Student: The target is the HicA toxin of a Weeksellaceae toxin-antitoxin system.

Target sequence: MMMKYNDLEISRLIDRLEKLGIVVTDIKSSGFGNMLNFEMTYQLPNNDTSLIINFRRFDIQDIYLHFKQIIKEKV

Starting nanobody sequence: EVQVVESGGGLVQPGGSLRLSCAASGFTFTFRTNLIAWYRQAPGNQHERVAIINSGGDAIYPDSVKGRFTISRDNAKNTGYLQMNSLKSEDTAVYYCARILFVDLYINRYEYWGQGTQVTVSS

The predicted pose of the binder on its target:
Amino acid sequence: MMMKYNDLEISRLIDRLEKLGIVVTDIKSSGFGNMLNFEMTYQLPNNDTSLIINFRRFDIQDIYLHFKQIIKEKV
Amino acid sequence: EVQVVESGGGLVQPGGSLRLSCAASGFTFTFRTNLIAWYRQAPGNQHERVAIINSGGDAIYPDSVKGRFTISRDNAKNTGYLQMNSLKSEDTAVYYCARILFVDLYINRYEYWGQGTQVTVSS
Repeated sequence: MMMKYNDLEISRLIDRLEKLGIVVTDIKSSGFGNMLNFEMTYQLPNNDTSLIINFRRFDIQDIYLHFKQIIKEKV
Repeated sequence: EVQVVESGGGLVQPGGSLRLSCAASGFTFTFRTNLIAWYRQAPGNQHERVAIINSGGDAIYPDSVKGRFTISRDNAKNTGYLQMNSLKSEDTAVYYCARILFVDLYINRYEYWGQGTQVTVSS
């Protein structure tokens, strides 16, 4: 039951990032419970370069705010 | 070195207001993103994040303070603020400011914390 919340949070993050114009091409998880980590492969708008960011489950809000700022600055 | 200093705490009656400030200095490296967050910790409890804001002004709050607390920042002064309205006794805690930095796109996340400022809501 608890793992369902983690999946839902990641799905919401991906949806929000895609609404910002970020293309999420892969996401991998490793670890378990409190040590759950994610490796996300993505592309910024109008850029074909694949980039990778690593973050913990607890960083999800911070990752969203980071990308929202980056996209806002380009506009 | 890096310093994060909170101010503006004090004693206030229920229903009252306080404005906290978070001044930061001493960053010696380039960073992509500087998030300002406020946390609080009451005796016997784990710390709770009550607000976070990016340099573009996008903010997030938990339900416990939403509508009562407002985070803001002055990027030119490298200072963050927490306006706390309609204060309740359960808001009594030490309030900490944290700076969360992303140095590049790949890996480097750093946290810098202040020493805290006491907020007491008592009738």

Tutor: All the structures and outcomes here are computed predictions, untested by experiment.

Student: In the first step, what is the net effect of T33Y and R109Q on binding?

Tutor: A predicted loss. The binder's Thr33, in CDR1, hydrogen-bonds to target His66, while its Arg109, in CDR3, forms salt bridges with target Asp59 and Asp62. The variant cannot be placed reliably, but tyrosine may crowd the helix, and glutamine lacks the charge those aspartates attract.

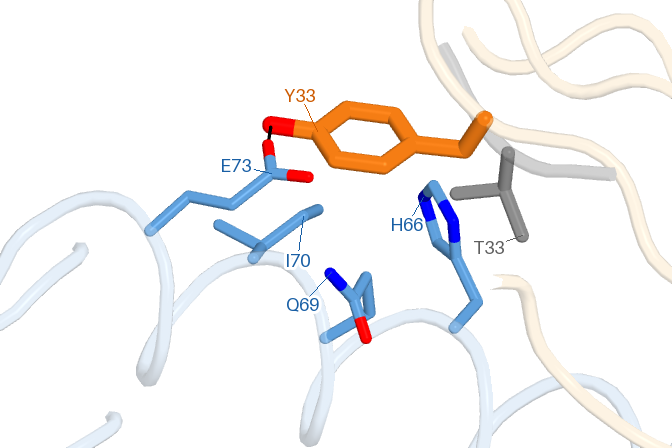
T33Y near target His66 and Gln69, with the old side chain gray, the new one orange and target residues blue. Here and below, any dashes link polar atoms that lie close in one sampled model; the text follows the consensus of the predictions, so the two can differ.

Student: Would D58R with Y106F be a gain or a loss?

Tutor: A computed loss. Asp58 in CDR2 pairs with target Lys68 and Lys72, which would probably repel arginine. Tyr106 in CDR3 only grazes the target. Neither replacement's contacts are clear.

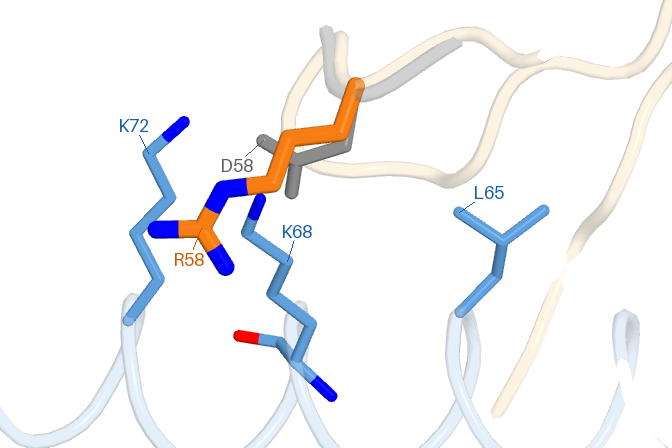
D58R overlaid on the earlier pose, near target Lys68 and Lys72.

Student: Would S55Y with E111D bind any differently?

Tutor: Yes, more weakly, by prediction. Ser55 in CDR2 hydrogen-bonds to target Gln69 through backbone and side chain, while Glu111 in CDR3 hardly reaches target Arg56. A ring may fit poorly beside Gln69, though no dependable pose confirms it.

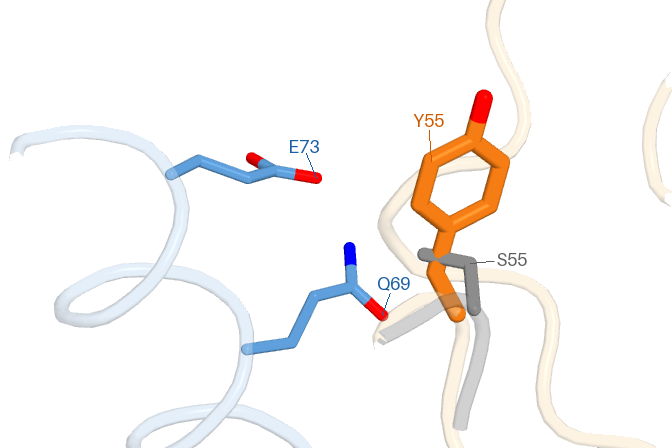
S55Y overlaid on the earlier pose, near target Gln69 and Glu73.

Student: Would S55R with D58S make binding worse or better?

Tutor: Worse, as modelled. The new arrangement is uncertain, but serine cannot replace Asp58's salt bridges to the target lysines, and arginine may disturb the bonding to target Gln69.

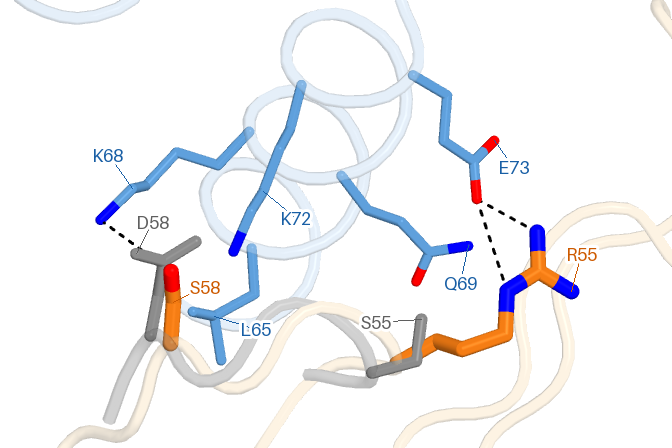
D58S and S55R near target Lys68, Gln69 and Lys72.

Student: Would you keep or drop L105G with Y106G?

Tutor: Either way; predicted binding hardly shifts, so the start remains the best design so far. Leu105 in CDR3 rests against target Leu51, which Tyr106 only brushes. The glycines merely skim target Tyr42, Ile53 and Asn54, suggesting that the larger side chains add little here.

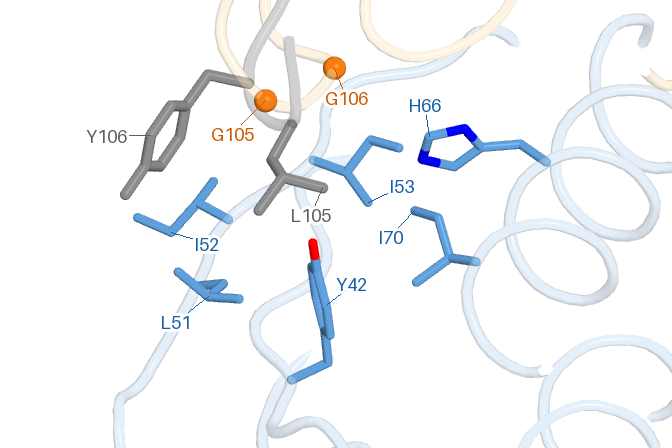
L105G and Y106G near target Tyr42, Leu51 and Ile53.

Student: Is T33Q with F102T enhancing, neutral or detrimental?

Tutor: Detrimental to predicted affinity. Phe102 in CDR3 lies against target Asp62, Ile63 and His66, and the binder's Thr33 bonds to that histidine. The variant has no clear pose, but either substitution could loosen the hold around His66.

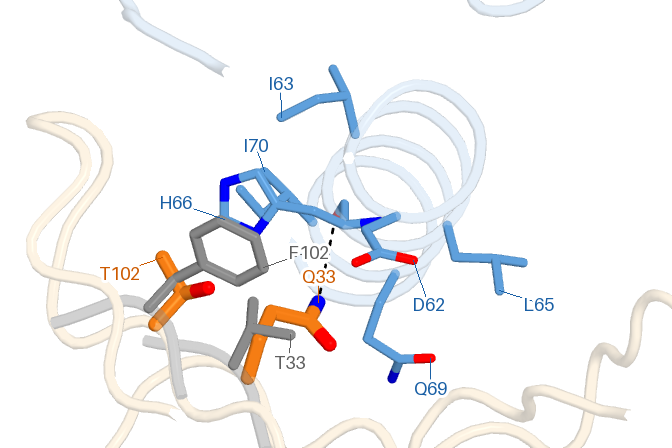
T33Q and F102T near target Asp62, Ile63, His66 and Gln69.

Student: What is the net effect of I100P with L105N?

Tutor: A loss in modelled binding. Ile100 in CDR3 grazes target Asp62, and Leu105 meets target Leu51. With the new contacts unknown, proline distorting the loop and asparagine suiting a hydrophobic neighbor poorly are only possibilities.

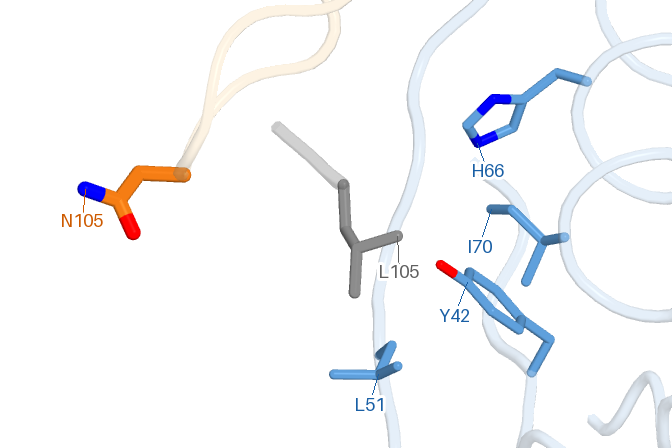
L105N overlaid on the earlier pose, near target Tyr42 and Leu51.

Student: Would S55Q with I60P be a gain or a loss?

Tutor: A predicted gain, and both substitutions carry forward. Gln55 keeps serine's hydrogen bonds to target Gln69 and adds packing against it, which may explain the benefit. Also in CDR2, Pro60 retains isoleucine's contact with target Leu65 but not Gln61. Elsewhere, the binder's Asn54 stops packing against Leu65, and its Glu111 nears the like-charged target Asp59.

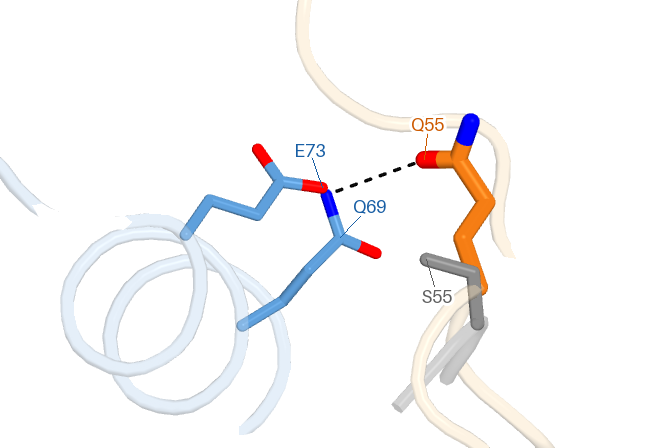
S55Q near target Gln69 and Glu73.

Student: Would F102I with R109Y bind differently from this new best design so far?

Tutor: Yes, it is expected to bind far more weakly. No reliable pose emerges, but this step removes both the ring lying against target His66 and the charge pairing with target Asp59 and Asp62.

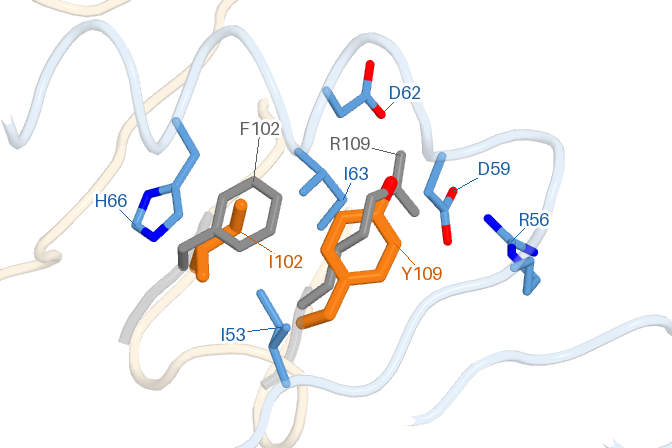
R109Y and F102I overlaid on the earlier pose, near target Asp59, Asp62 and His66.

Student: Would F102L with R109Y be worse or better?

Tutor: Far worse in the prediction, again without a settled pose. Leucine may be a poor stand-in for the ring, but both steps share R109Y, so losing the salt bridges could explain both.

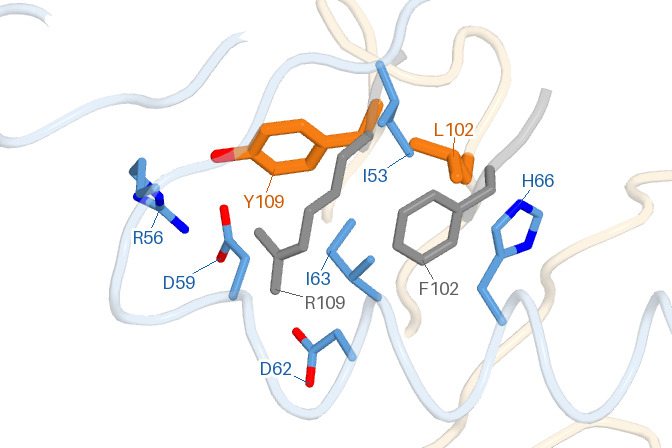
R109Y and F102L overlaid on the earlier pose, near target Asp59, Asp62 and His66.

Student: Would you keep or drop G56Y with I100E?

Tutor: Drop it; predicted binding suffers greatly. Gly56 in CDR2 sits lightly against target Gln69 and Lys72, perhaps without room for tyrosine. Glutamate would put negative charge where Ile100 brushes target Asp62. Both are inferences, since the variant's placement is uncertain.

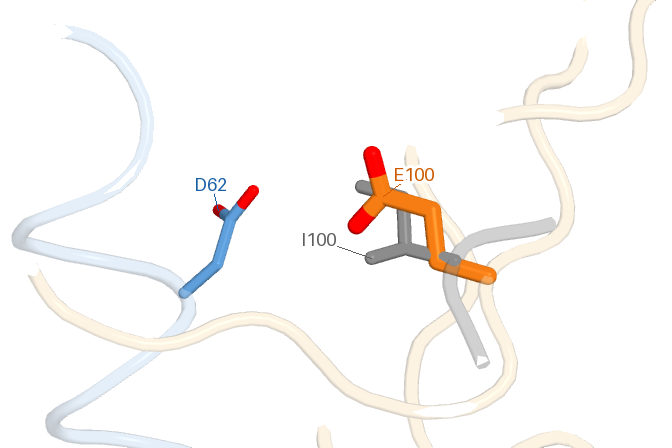
I100E overlaid on the earlier pose, near target Asp62.

Student: How would you classify R32Y with N54F?

Tutor: Strongly detrimental, as computed. Arg32 in CDR1 makes a backbone hydrogen bond to target Gln69, and the binder's Asn54, in CDR2, bonds to the backbone of target Leu65. The new contacts are unresolved, but phenylalanine's side chain cannot make that second bond.

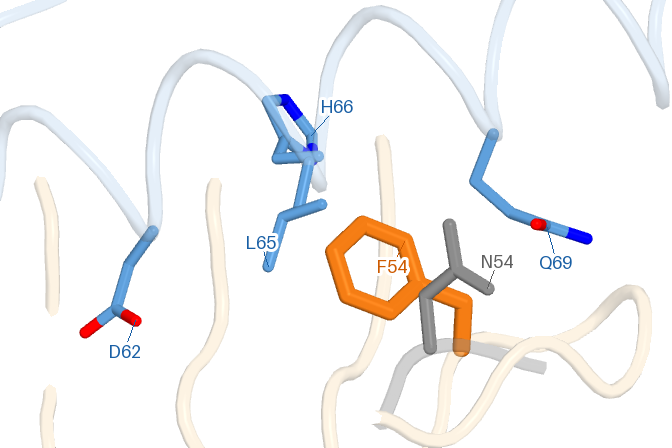
N54F near target Leu65 and Gln69.

Student: What is the net effect of N54Y with F102M?

Tutor: A large predicted loss, with no trustworthy pose. Tyrosine is probably too long to reproduce asparagine's bond to target Leu65, and methionine offers target His66 no flat ring.

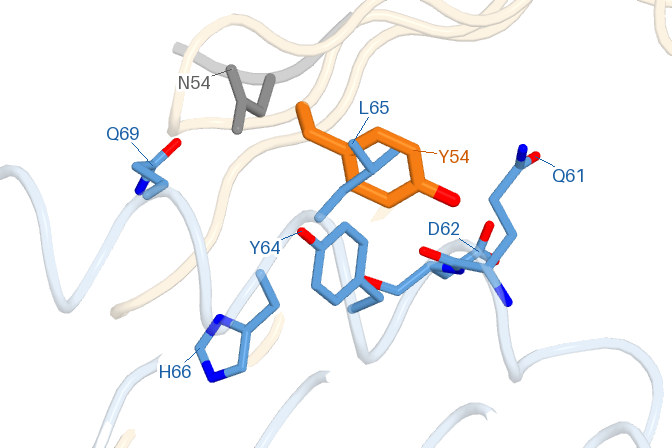
N54Y overlaid on the earlier pose, near target Leu65 and Gln69.

Student: Would R32H with Y106G be a gain or a loss?

Tutor: A modelled gain, and both are kept. His32 gives up arginine's backbone bond to target Gln69 and touches the target only lightly. Gly106 brushes target Ile53 and His66, where tyrosine has no lasting contact. New backbone hydrogen bonds link the binder's Gly56 to target Gln69 and its Leu105 to His66, although its Ile107 loses packing with Ile53 and its Arg109 loses the bridge to target Asp62. The loops may be settling differently against the helix.

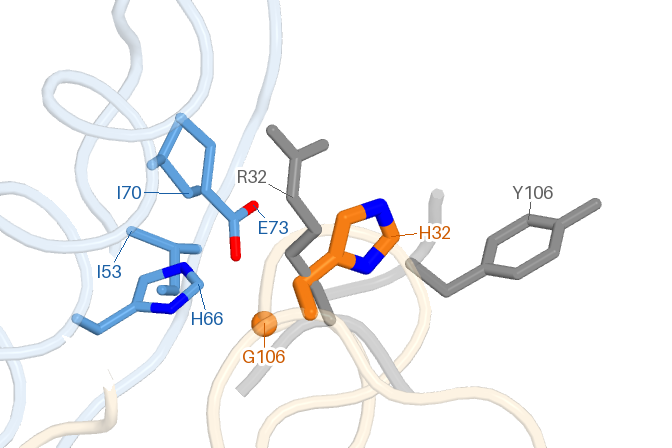
R32H and Y106G near target Ile53, His66 and Glu73.

Student: Would H32T with F102Y change binding?

Tutor: Yes, it is predicted to strengthen, making this the best design so far. Thr32 nestles against target His66 and Ile70, a closer fit than histidine's, while Tyr102 preserves phenylalanine's contacts. The binder's Arg109 regains its bridge to target Asp62, and its Leu35 leaves target Leu65. Threonine's packing may help, but neither substitution is tested alone.

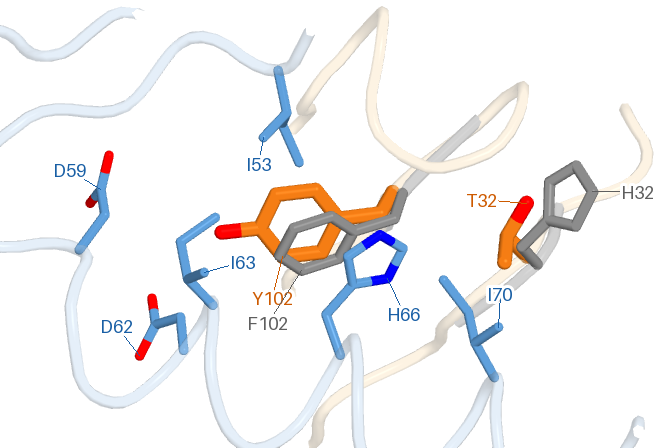
F102Y and H32T near target Asp62, Ile63, His66 and Ile70.

Student: Would T32S with L105G be worse or better?

Tutor: Worse, by prediction. Ser32 only skims target His66 and Ile70, and Gly105 keeps the backbone bond to His66 but loses leucine's packing against Ile70. Both take hydrophobic contact from Ile70, a plausible cost. In the earlier neutral step with L105G, leucine rests on target Leu51 instead.

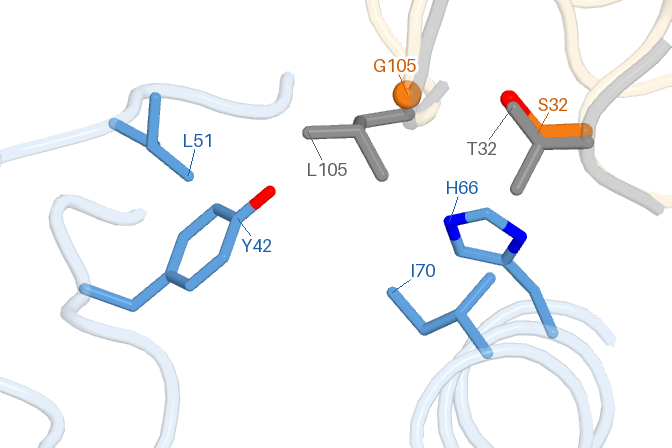
L105G and T32S near target His66 and Ile70.

Student: Would you keep or drop D58K with L105Y?

Tutor: Drop it; computed binding falls sharply. Lysine would probably repel target Lys68, Asp58's salt-bridge partner, and tyrosine may not fit where leucine meets target Ile70. The pose is too uncertain to tell.

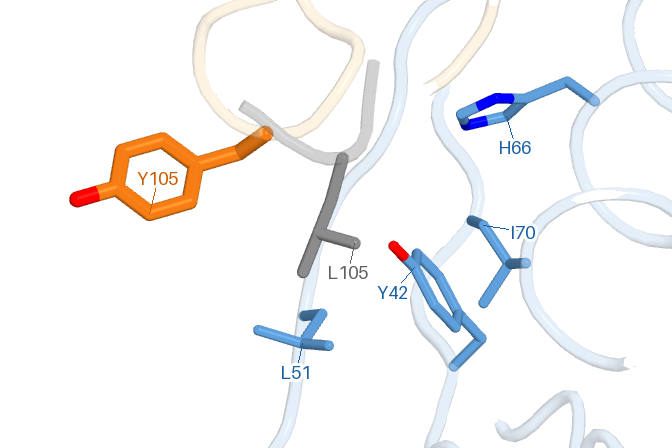
L105Y overlaid on the earlier pose, near target His66 and Ile70.

Student: Is F31D with Q55S enhancing, neutral or detrimental?

Tutor: Detrimental, as modelled. Position 31 in CDR1 has no persistent target contact before or after. Ser55 hydrogen-bonds to target Gln69 but lacks glutamine's packing and backbone bond. The binder also loses Thr32's packing and Leu105's bond to target His66, though its Leu35 returns to target Leu65. Either substitution could cause these shifts.

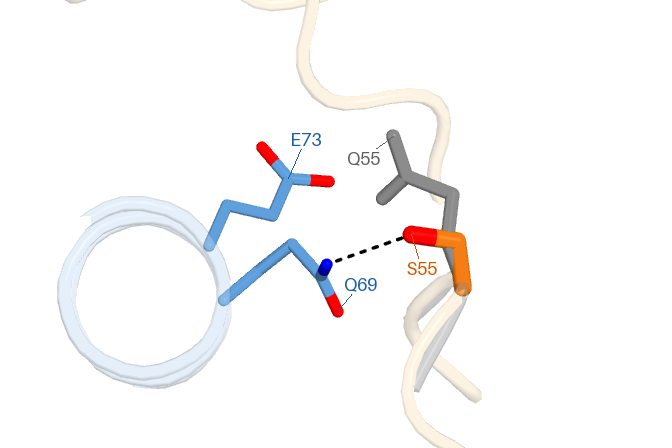
Q55S near target Gln69 and Glu73.

Student: Which design is best overall?

Tutor: The one carrying R32T, S55Q, I60P, F102Y and Y106G. It is predicted to bind far better than the start, with a confidently modelled interface.

Its sequence: EVQVVESGGGLVQPGGSLRLSCAASGFTFTFTTNLIAWYRQAPGNQHERVAIINQGGDAPYPDSVKGRFTISRDNAKNTGYLQMNSLKSEDTAVYYCARILYVDLGINRYEYWGQGTQVTVSS

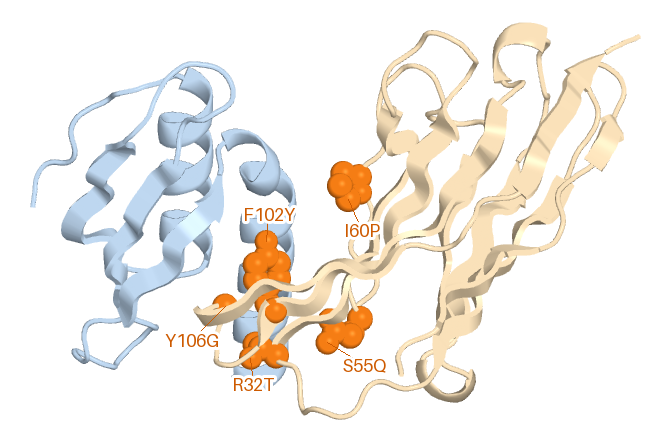
The final complex, with the target pale blue, the binder pale orange and side chains that differ from the start as orange spheres.

Student: What does this target want from a binder?

Tutor: The predictions favor a close fit along the target's helix from Asp59 to Lys72. Around target His66 and Ile70, that means threonines at binder positions 32 and 33, an aromatic ring at 102 and leucine at 105, with glycine acceptable at 106. The binder's Asn54, Gln55 and Gly56 supply hydrogen bonds around target Leu65 and Gln69. Charges are complementary: framework Arg49 meets target Asp62, Arg109 meets target Asp59 and Asp62, and Asp58 meets target Lys68.

The predictions disfavor variants with positive charge at binder position 58, no charge at 109, no ring at 102, proline or glutamate at 100, or bulky aromatics at 33 and 54 through 56. Because the substitutions come in pairs, each single-position preference remains an inference.